Client: The target is a LysM domain-containing protein from Pseudonocardiaceae, possibly just one domain of it: RQAPPAPAQQSAPVQQQQQQRSAPVQQQAAPAPVVVALPSSNPAGDYEIKAGDSLSKIADELKVEGGWAKLHELNKDFIPNADLIMPGMKIATK

The starting binder is a nanobody, numbered sequentially along its chain: QVQLQESGGGLVQPGGSLRLSCTASESILNLYNVGWYRQISGKERELVARIYSVGGATDYSDSVKGRFTITRDNTKNTVYLQMNSLKRGDTAVYYCNAYKLIPGAFLEIWGQGTQVTVSS

The predicted pose of the binder on its target:
């Protein structure tokens, strides 16, 4: 074990990359990547996301009851993942 | 296709330190952000820390602020989580996560997880 080829990348044969070790045992891989929609602005948004913002930081700054989870709930249809926000988006804070 | 490999988990006593590593199969500059989540037994997975490729901005959950530090080494395609002042409540499986911007979407990538156990 050792000289990694990346496990999945070895992918194939991949075949070429494994000559110097015992027969490769295919290891349990991490989950397959998932496609996730881009976030978008909430038409009712009253706050513009800035570089370096997170829902947690915004909730703390604006003293939102319920914290970041409340902000995510208010914007659920526009922010599929609470950790995926982009500068320039508008979000509802109330 | 992008893969993430975690390492550095283990058993540590309260007050101790541990450093987790997450190595990507491509340049981490090609990823929108890289971060760490954890799943404490019986609870939902929660964000621990995240670092953005552009500008290097970081974010931390309140529960780890001041104790954990996320950093990156672009030459090794690796993101680190330095965990100091560990508490029993930090016991969890820690997952590396990344998002890659692709046309019209993000690609969400997870590692397989590494166990951290804080126990005396």
């Amino acid at each position: 074990r050792q000289a990694p080829p990346a496990p999945a990348q070895q992918s194939a044969p991949v075949q070429q990359q494994q000559q110097q070790r015992s027969a490769p045992v295919q290891q349990q891989a991490a989950p397959a990547p998932v496609v996730v929609a881009l976030p978008s602005s909430n038409p009712a948004g009253d706050y513009e996301i800035k570089a370096g913002d997170s829902l947690s930081k915004i909730a703390d700054e604006l003293k939102v009851e319920g914290g970041w989870a409340k902000l995510h709930e208010l914007n659920k249809d526009f922010i599929p993942n609470a950790d995926l926000i982009m500068p320039g988006m508008k979000i509802a804070t109330k | 296709q992008v893969q993430l490999q975690e390492s550095g988990g283990g058993l540590v006593q309260p007050g101790g330190s541990l450093r987790l590593s997450c190595t990507a199969s491509e340049s981490i500059l090609n990823l929108y952000n890289v971060g760490w989540y954890r799943q404490i037994s019986g609870k939902e997975r929660e964000l621990v820390a995240r670092i953005y490729s552009v500008g290097g901005a970081t974010d931390y959950s309140d529960s780890v602020k001041g104790r954990f530090t996320i950093t990156r080494d672009n030459t090794k395609n690796t993101v680190y989580l330095q965990m100091n002042s560990l508490k029993r409540g930090d016991t969890a499986v820690y997952y590396c996560n990344a998002y890659k911007l692709i046309p019209g979407a993000f690609l969400e990538i997870w590692g397989q997880g590494t166990q951290v156990t804080v126990s005396s």

Consultant: Every structure and binding outcome here comes from prediction rather than measurement.

Client: The first trial is Asn33Tyr, in the binder's CDR1, where asparagine only grazes the target's Asp83 and Leu84. Would it strengthen the grip?

Consultant: Yes, it strengthens predicted binding and becomes the parent sequence. Tyr33 hydrogen-bonds to the backbone of the target's Asp83, as does the binder's Arg50, and the binder's Tyr32 settles against the target's Leu84. The longer side chain probably helps close a gap along this loop.

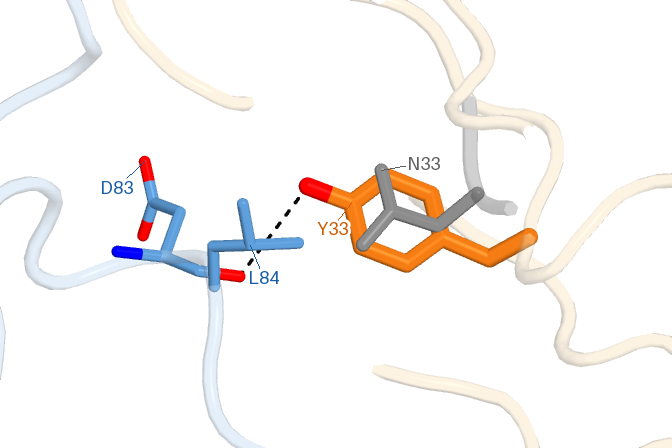
Asn33Tyr beside the target's Asp83 and Leu84, with the old side chain gray, the new one orange and target residues blue. Dashes in these pictures mark polar contacts in a single prediction; the text follows the consensus of the predictions, so the two can differ.

Client: Tyr33Pro replaces that tyrosine, with its bond to the target's Asp83. Is this a better binder than the parent sequence?

Consultant: No, it is predicted to be poorer. The pose shifts, and Pro33 simply rests against Asp83. The binder's Arg50 trades its backbone bond for a salt bridge with Asp83, while its Tyr32 leaves the target's Leu84 and Met86. Proline's rigid ring may reshape CDR1.

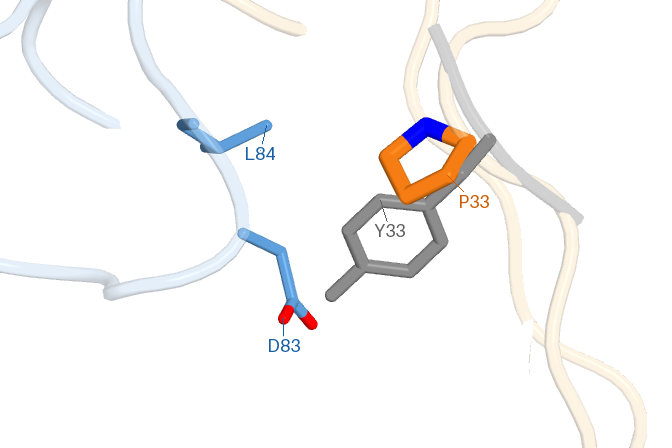
Tyr33Pro near the target's Asp83 and Leu84, with the old binder laid onto the new pose.

Client: In CDR3, the binder's Glu108 pairs backbone to backbone with the target's Val34 and lies against its Val36. Does Glu108Val make the binder less effective?

Consultant: Yes, much less effective in the prediction. Val108 keeps both interactions, and the only loss is the binder's Tyr32 touching the target's Leu84. The contacts don't explain so large a drop.

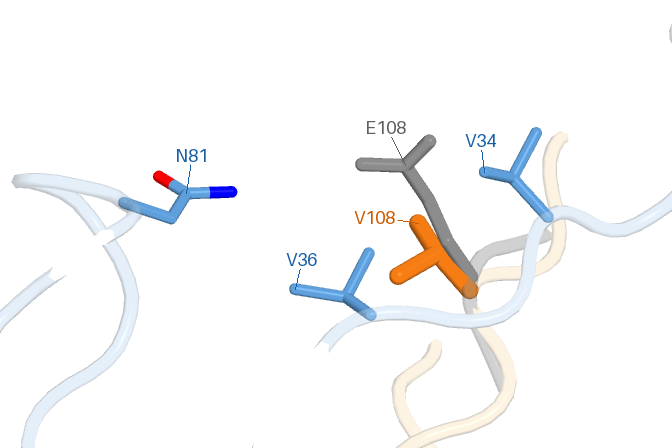
Glu108Val with the target's Val34, Val36 and Asn81.

Client: Next door, the binder's Ile109 sits against the target's Pro33. If it carried Ile109Lys, would binding get stronger?

Consultant: No, predicted binding would weaken sharply, leaving no reliable pose. A flexible, charged lysine is probably a poor partner for proline's nonpolar ring.

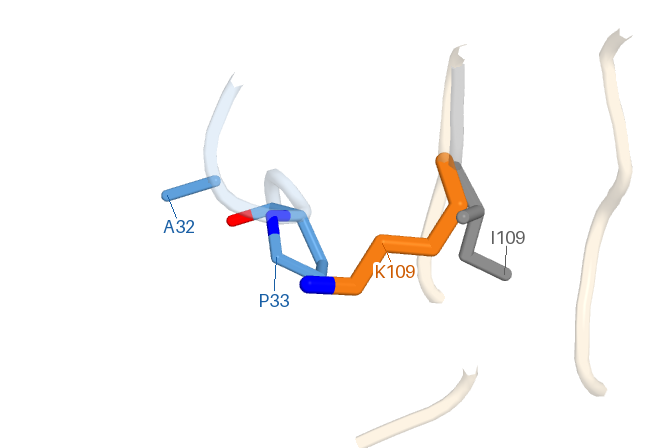
Ile109Lys near the target's Ala32 and Pro33, with the variant laid onto the earlier pose.

Client: Now Arg50Leu with Glu108Phe. The binder's Arg50, in CDR2, bonds to the backbone of the target's Asp83, and its Glu108 lies along the target's Val34 and Val36. Would the pair tighten the grip?

Consultant: No, the predicted grip is far weaker, and the binder's placement becomes uncertain. Leucine's side chain cannot hydrogen-bond, and phenylalanine may crowd the strand, but the two effects cannot be separated.

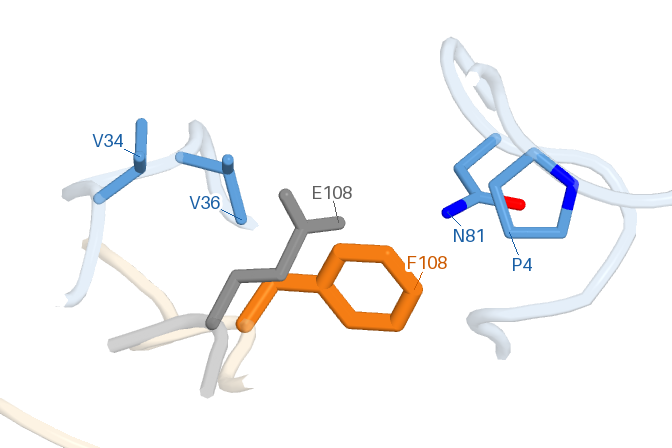
Glu108Phe with the target's Pro4, Val34, Val36 and Asn81, the variant laid onto the earlier pose.

Client: Gly104Pro and Leu107Met both fall in CDR3, where the glycine brushes the target's Leu38 and the leucine contacts its Pro33. Does this version beat the parent sequence?

Consultant: No, it is expected to bind far more poorly, with no convincing arrangement. Proline could forbid a turn that glycine allows, or methionine could fit less snugly. Either mutation might be responsible.

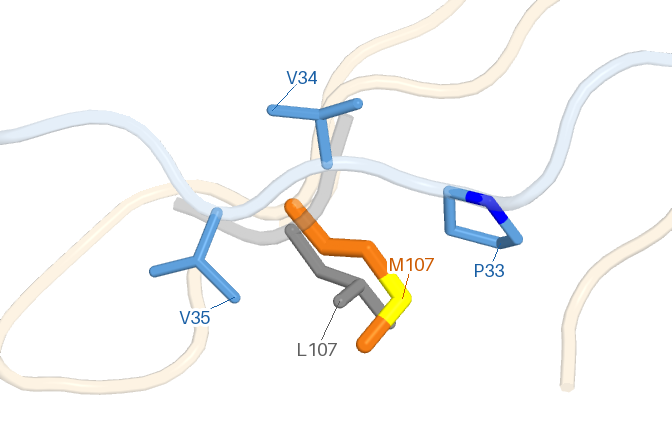
Leu107Met beside the target's Pro33, Val34 and Val35.

Client: Glu108Ile again replaces the glutamate that runs along the target's Val34 and Val36. Does it make the binder less effective?

Consultant: Yes, far less by prediction, and no dependable pose emerges. Like valine, isoleucine normally suits strands and nonpolar neighbours, so those preferences seem insufficient in this parent sequence.

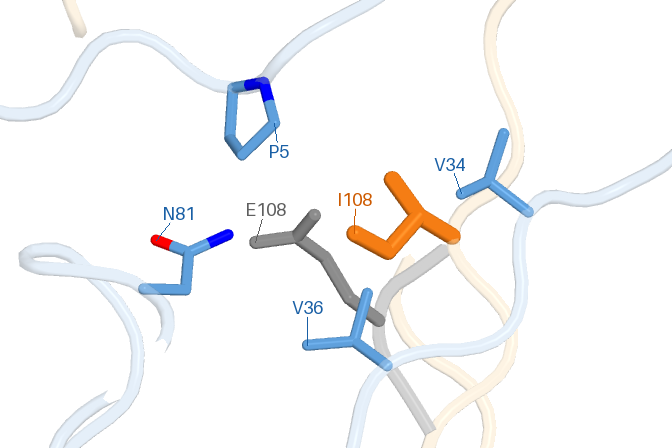
Glu108Ile with the target's Pro5, Val34, Val36 and Asn81.

Client: The binder's Phe106, in CDR3, pairs with the backbone of the target's Val36 and nestles among its Leu38, Pro39, Leu84 and Met86. With Phe106Pro, would binding get stronger?

Consultant: No, computed binding would fall steeply, without a trustworthy pose. Proline lacks both the aromatic ring and the backbone NH, so it probably spoils the packing and the strand pairing together.

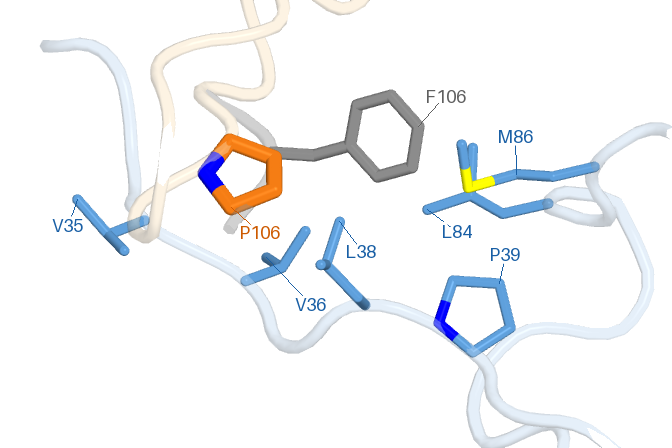
Phe106Pro among the target's Val35, Val36, Leu38, Pro39, Leu84 and Met86, with the variant laid onto the earlier pose.

Client: Would Leu107Trp, enlarging the binder residue that rests on the target's Pro33, strengthen the grip?

Consultant: No, it greatly weakens the modelled grip, and the binder finds no clear position. Tryptophan often stacks well on proline, but may be too bulky here.

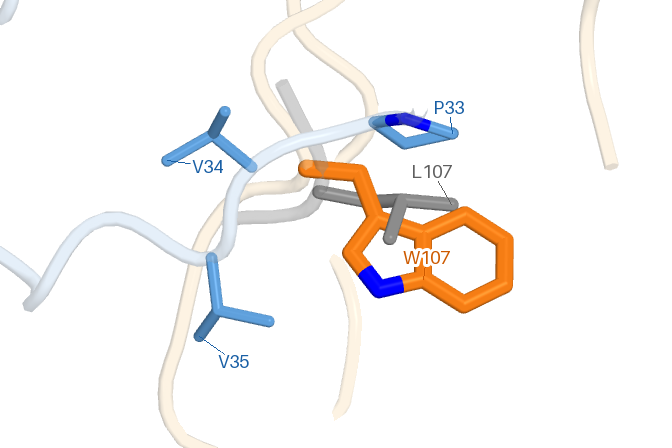
Leu107Trp beside the target's Pro33, Val34 and Val35.

Client: In CDR2, the binder's Ala57 only just reaches the target's Gly52. Is the Ala57Ile version a better binder?

Consultant: Yes, it is predicted to be better, and it becomes the parent sequence. Ile57 lies against the target's Ala51 and Gly52, and the binder's Asp59 gains a salt bridge with the target's Lys57, though the binder's Tyr33 loses its hydrogen bond. Those small target residues probably leave room for a larger nonpolar group.

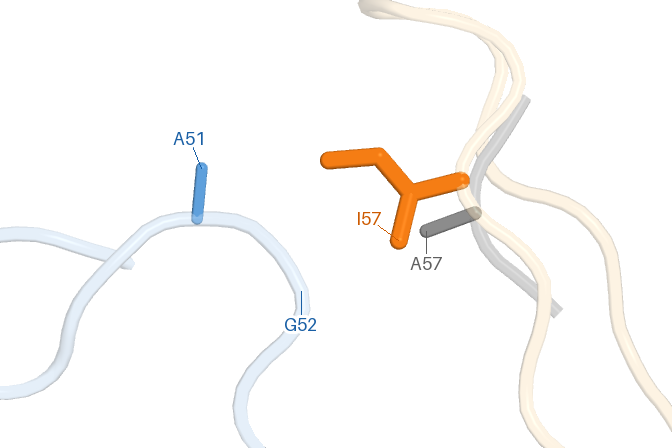
Ala57Ile next to the target's Ala51 and Gly52.

Client: In this parent sequence, Glu108 still pairs with the target's Val34 and touches its Val36. Does Glu108Val make the binder less effective now?

Consultant: Yes, predicted binding again drops a long way. Val108 keeps the backbone bond and packs against both target valines, but the binder's Tyr99 comes away from Val36. Positions 99 and 108 may be competing for the same surface.

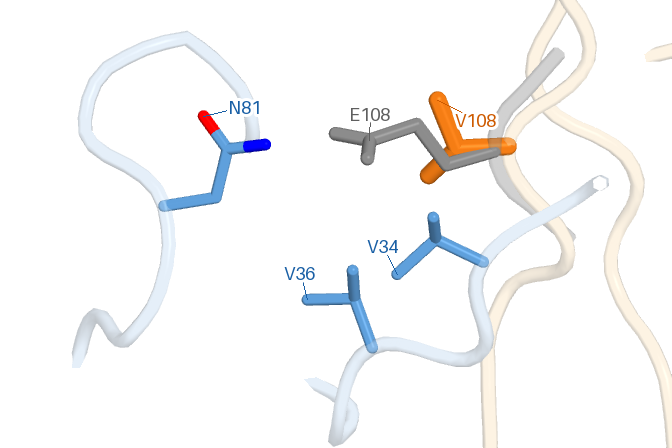
Glu108Val alongside the target's Val34, Val36 and Asn81.

Client: The binder's Leu101 and Gly104, both in CDR3, each skim the target's Leu38. With Leu101Arg and Gly104Ser, would binding get stronger?

Consultant: No, it is expected to weaken. Arg101 packs against Leu38, Ser104 hardly meets it, and the binder's Tyr33 regains its bond to the target's Asp83. Charge beside a nonpolar patch, or losing glycine's flexibility, could outweigh those gains; neither is isolated.

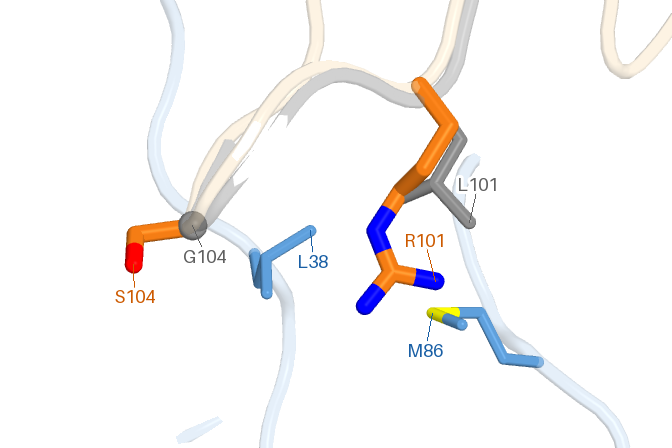
Leu101Arg and Gly104Ser near the target's Leu38 and Met86.

Client: Next come Tyr99Ile and Glu108Val, both in CDR3. The tyrosine touches the target's Val36 and Leu84 and hydrogen-bonds to its Asn81, while the glutamate lines its Val34 and Val36. Would they strengthen the grip?

Consultant: Yes, predicted binding strengthens, and both enter the parent sequence. Ile99 retains only the Leu84 contact, while Val108 keeps its backbone bond and covers both target valines. The binder's Tyr33 replaces its Tyr32 against Leu84, and its Ile57 leaves the target's Gly52.

Glu108Val alone does badly in the same background, so Tyr99Ile changes how it is tolerated, perhaps by making room for a compact nonpolar cluster. Tyr99Ile is untested alone, so the gain belongs to the pair.

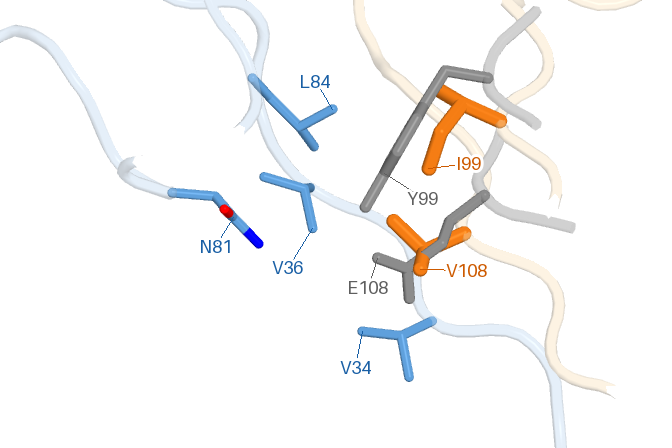
Tyr99Ile and Glu108Val with the target's Val34, Val36, Asn81 and Leu84.

Client: Leu101Ala shortens a binder side chain that makes only glancing contact with the target's Leu38. Is that version better than the parent sequence?

Consultant: No, it is predicted to be much poorer, with no credible pose. So slight a contact hardly explains that. Leucine may support the shape of CDR3, which would also fit the decline in the variant carrying Arg101.

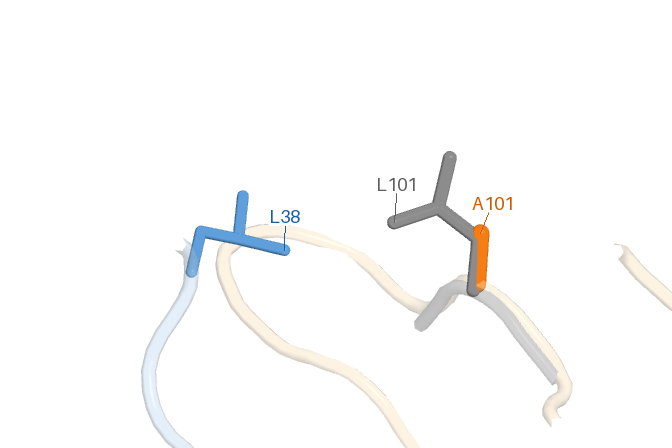
Leu101Ala near the target's Leu38, with the variant laid onto the earlier pose.

Client: The binder's Asp59, in CDR2, forms a salt bridge with the target's Lys57. Does Asp59Leu make it less effective?

Consultant: Yes, it is computed to be far less effective. Leu59 scarcely reaches the target's Gly52 and Ser54, and a new salt bridge between the binder's Arg50 and the target's Asp83 doesn't compensate. This polar spot appears to need the negative charge.

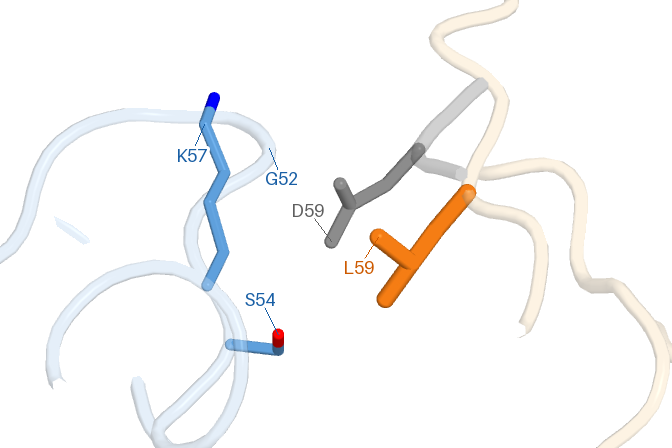
Asp59Leu with the target's Gly52, Ser54 and Lys57.

Client: The binder's Ile99 leans on the target's Leu84, and its Phe106 pairs with the target's Val36 amid Leu38, Pro39, Leu84 and Met86. With Ile99Ser and Phe106Tyr, would binding get stronger?

Consultant: No, modelled binding would weaken greatly, and the pose becomes unreliable. Both mutations bring hydroxyls to a nonpolar patch, and serine also removes bulk. That is plausibly costly, though neither can be singled out.

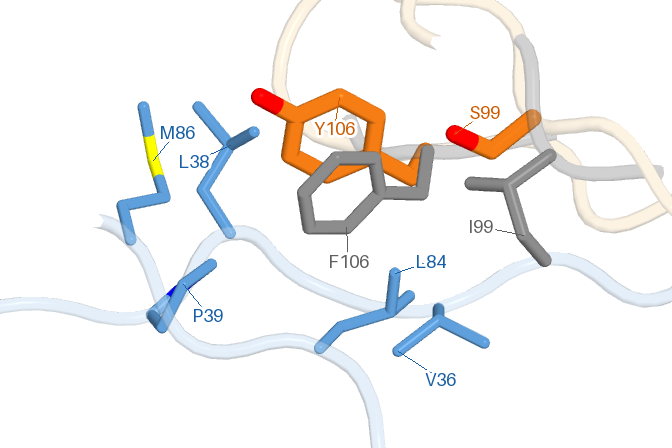
Ile99Ser and Phe106Tyr with the target's Val36, Leu38, Pro39, Leu84 and Met86.

Client: Would Phe106Lys, replacing that same ring among the target's Leu38, Pro39, Leu84 and Met86, strengthen the grip?

Consultant: No, the predicted grip is much weaker, with no well-defined pose. Lysine can still make backbone bonds, so the likely problem is exchanging a flat nonpolar ring for a charge in a greasy pocket.

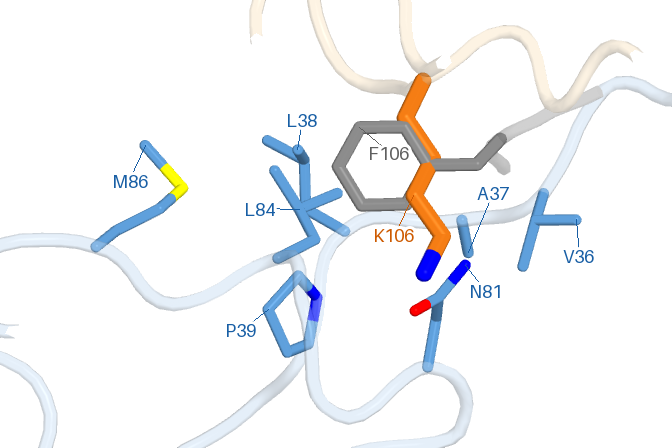
Phe106Lys among the target's Val36, Ala37, Leu38, Pro39, Asn81, Leu84 and Met86.

Client: Which design comes out best overall?

Consultant: The one carrying Asn33Tyr, Ala57Ile, Tyr99Ile and Glu108Val. It is predicted to bind far better than the start, with a confidently modelled interface.

Its sequence is: QVQLQESGGGLVQPGGSLRLSCTASESILNLYYVGWYRQISGKERELVARIYSVGGITDYSDSVKGRFTITRDNTKNTVYLQMNSLKRGDTAVYYCNAIKLIPGAFLVIWGQGTQVTVSS

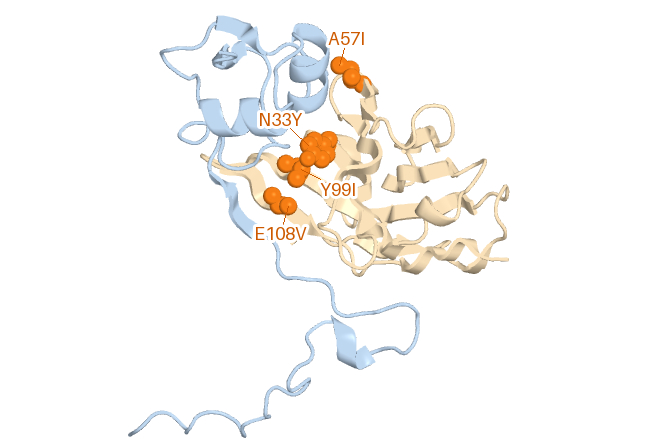
The whole final complex, with the target pale blue, the binder pale orange and side chains that differ from the start as orange spheres.

Client: What does this target want from a binder?

Consultant: The predictions favor a CDR3 that pairs as a strand with the target's Val34 and Val36, through binder positions 108 and 106. They favor phenylalanine at 106, against the target's Leu38, Pro39, Leu84 and Met86, with the binder's Leu107 on the target's Pro33. The binder's Leu101 and Ile109 seem worth keeping despite little direct contact in the best design. Valine at 108 is favored only alongside isoleucine at 99.

Along the target's loop from Asp83 to Ile85, the preferred model has hydrogen bonds from the binder's Tyr32, Tyr37 and Arg50, and packing from its Tyr33. In CDR2, the predictions favor a larger nonpolar residue at 57, against the target's Ala51, and aspartate at 59, facing the target's Lys57.

They disfavor proline at binder positions 33 and 106, lysine at 106 and 109, tryptophan at 107, alanine at 101 and leucine at 59. Nearby positions are best judged together, since a mutation predicted to hurt alone can be part of a pair predicted to help.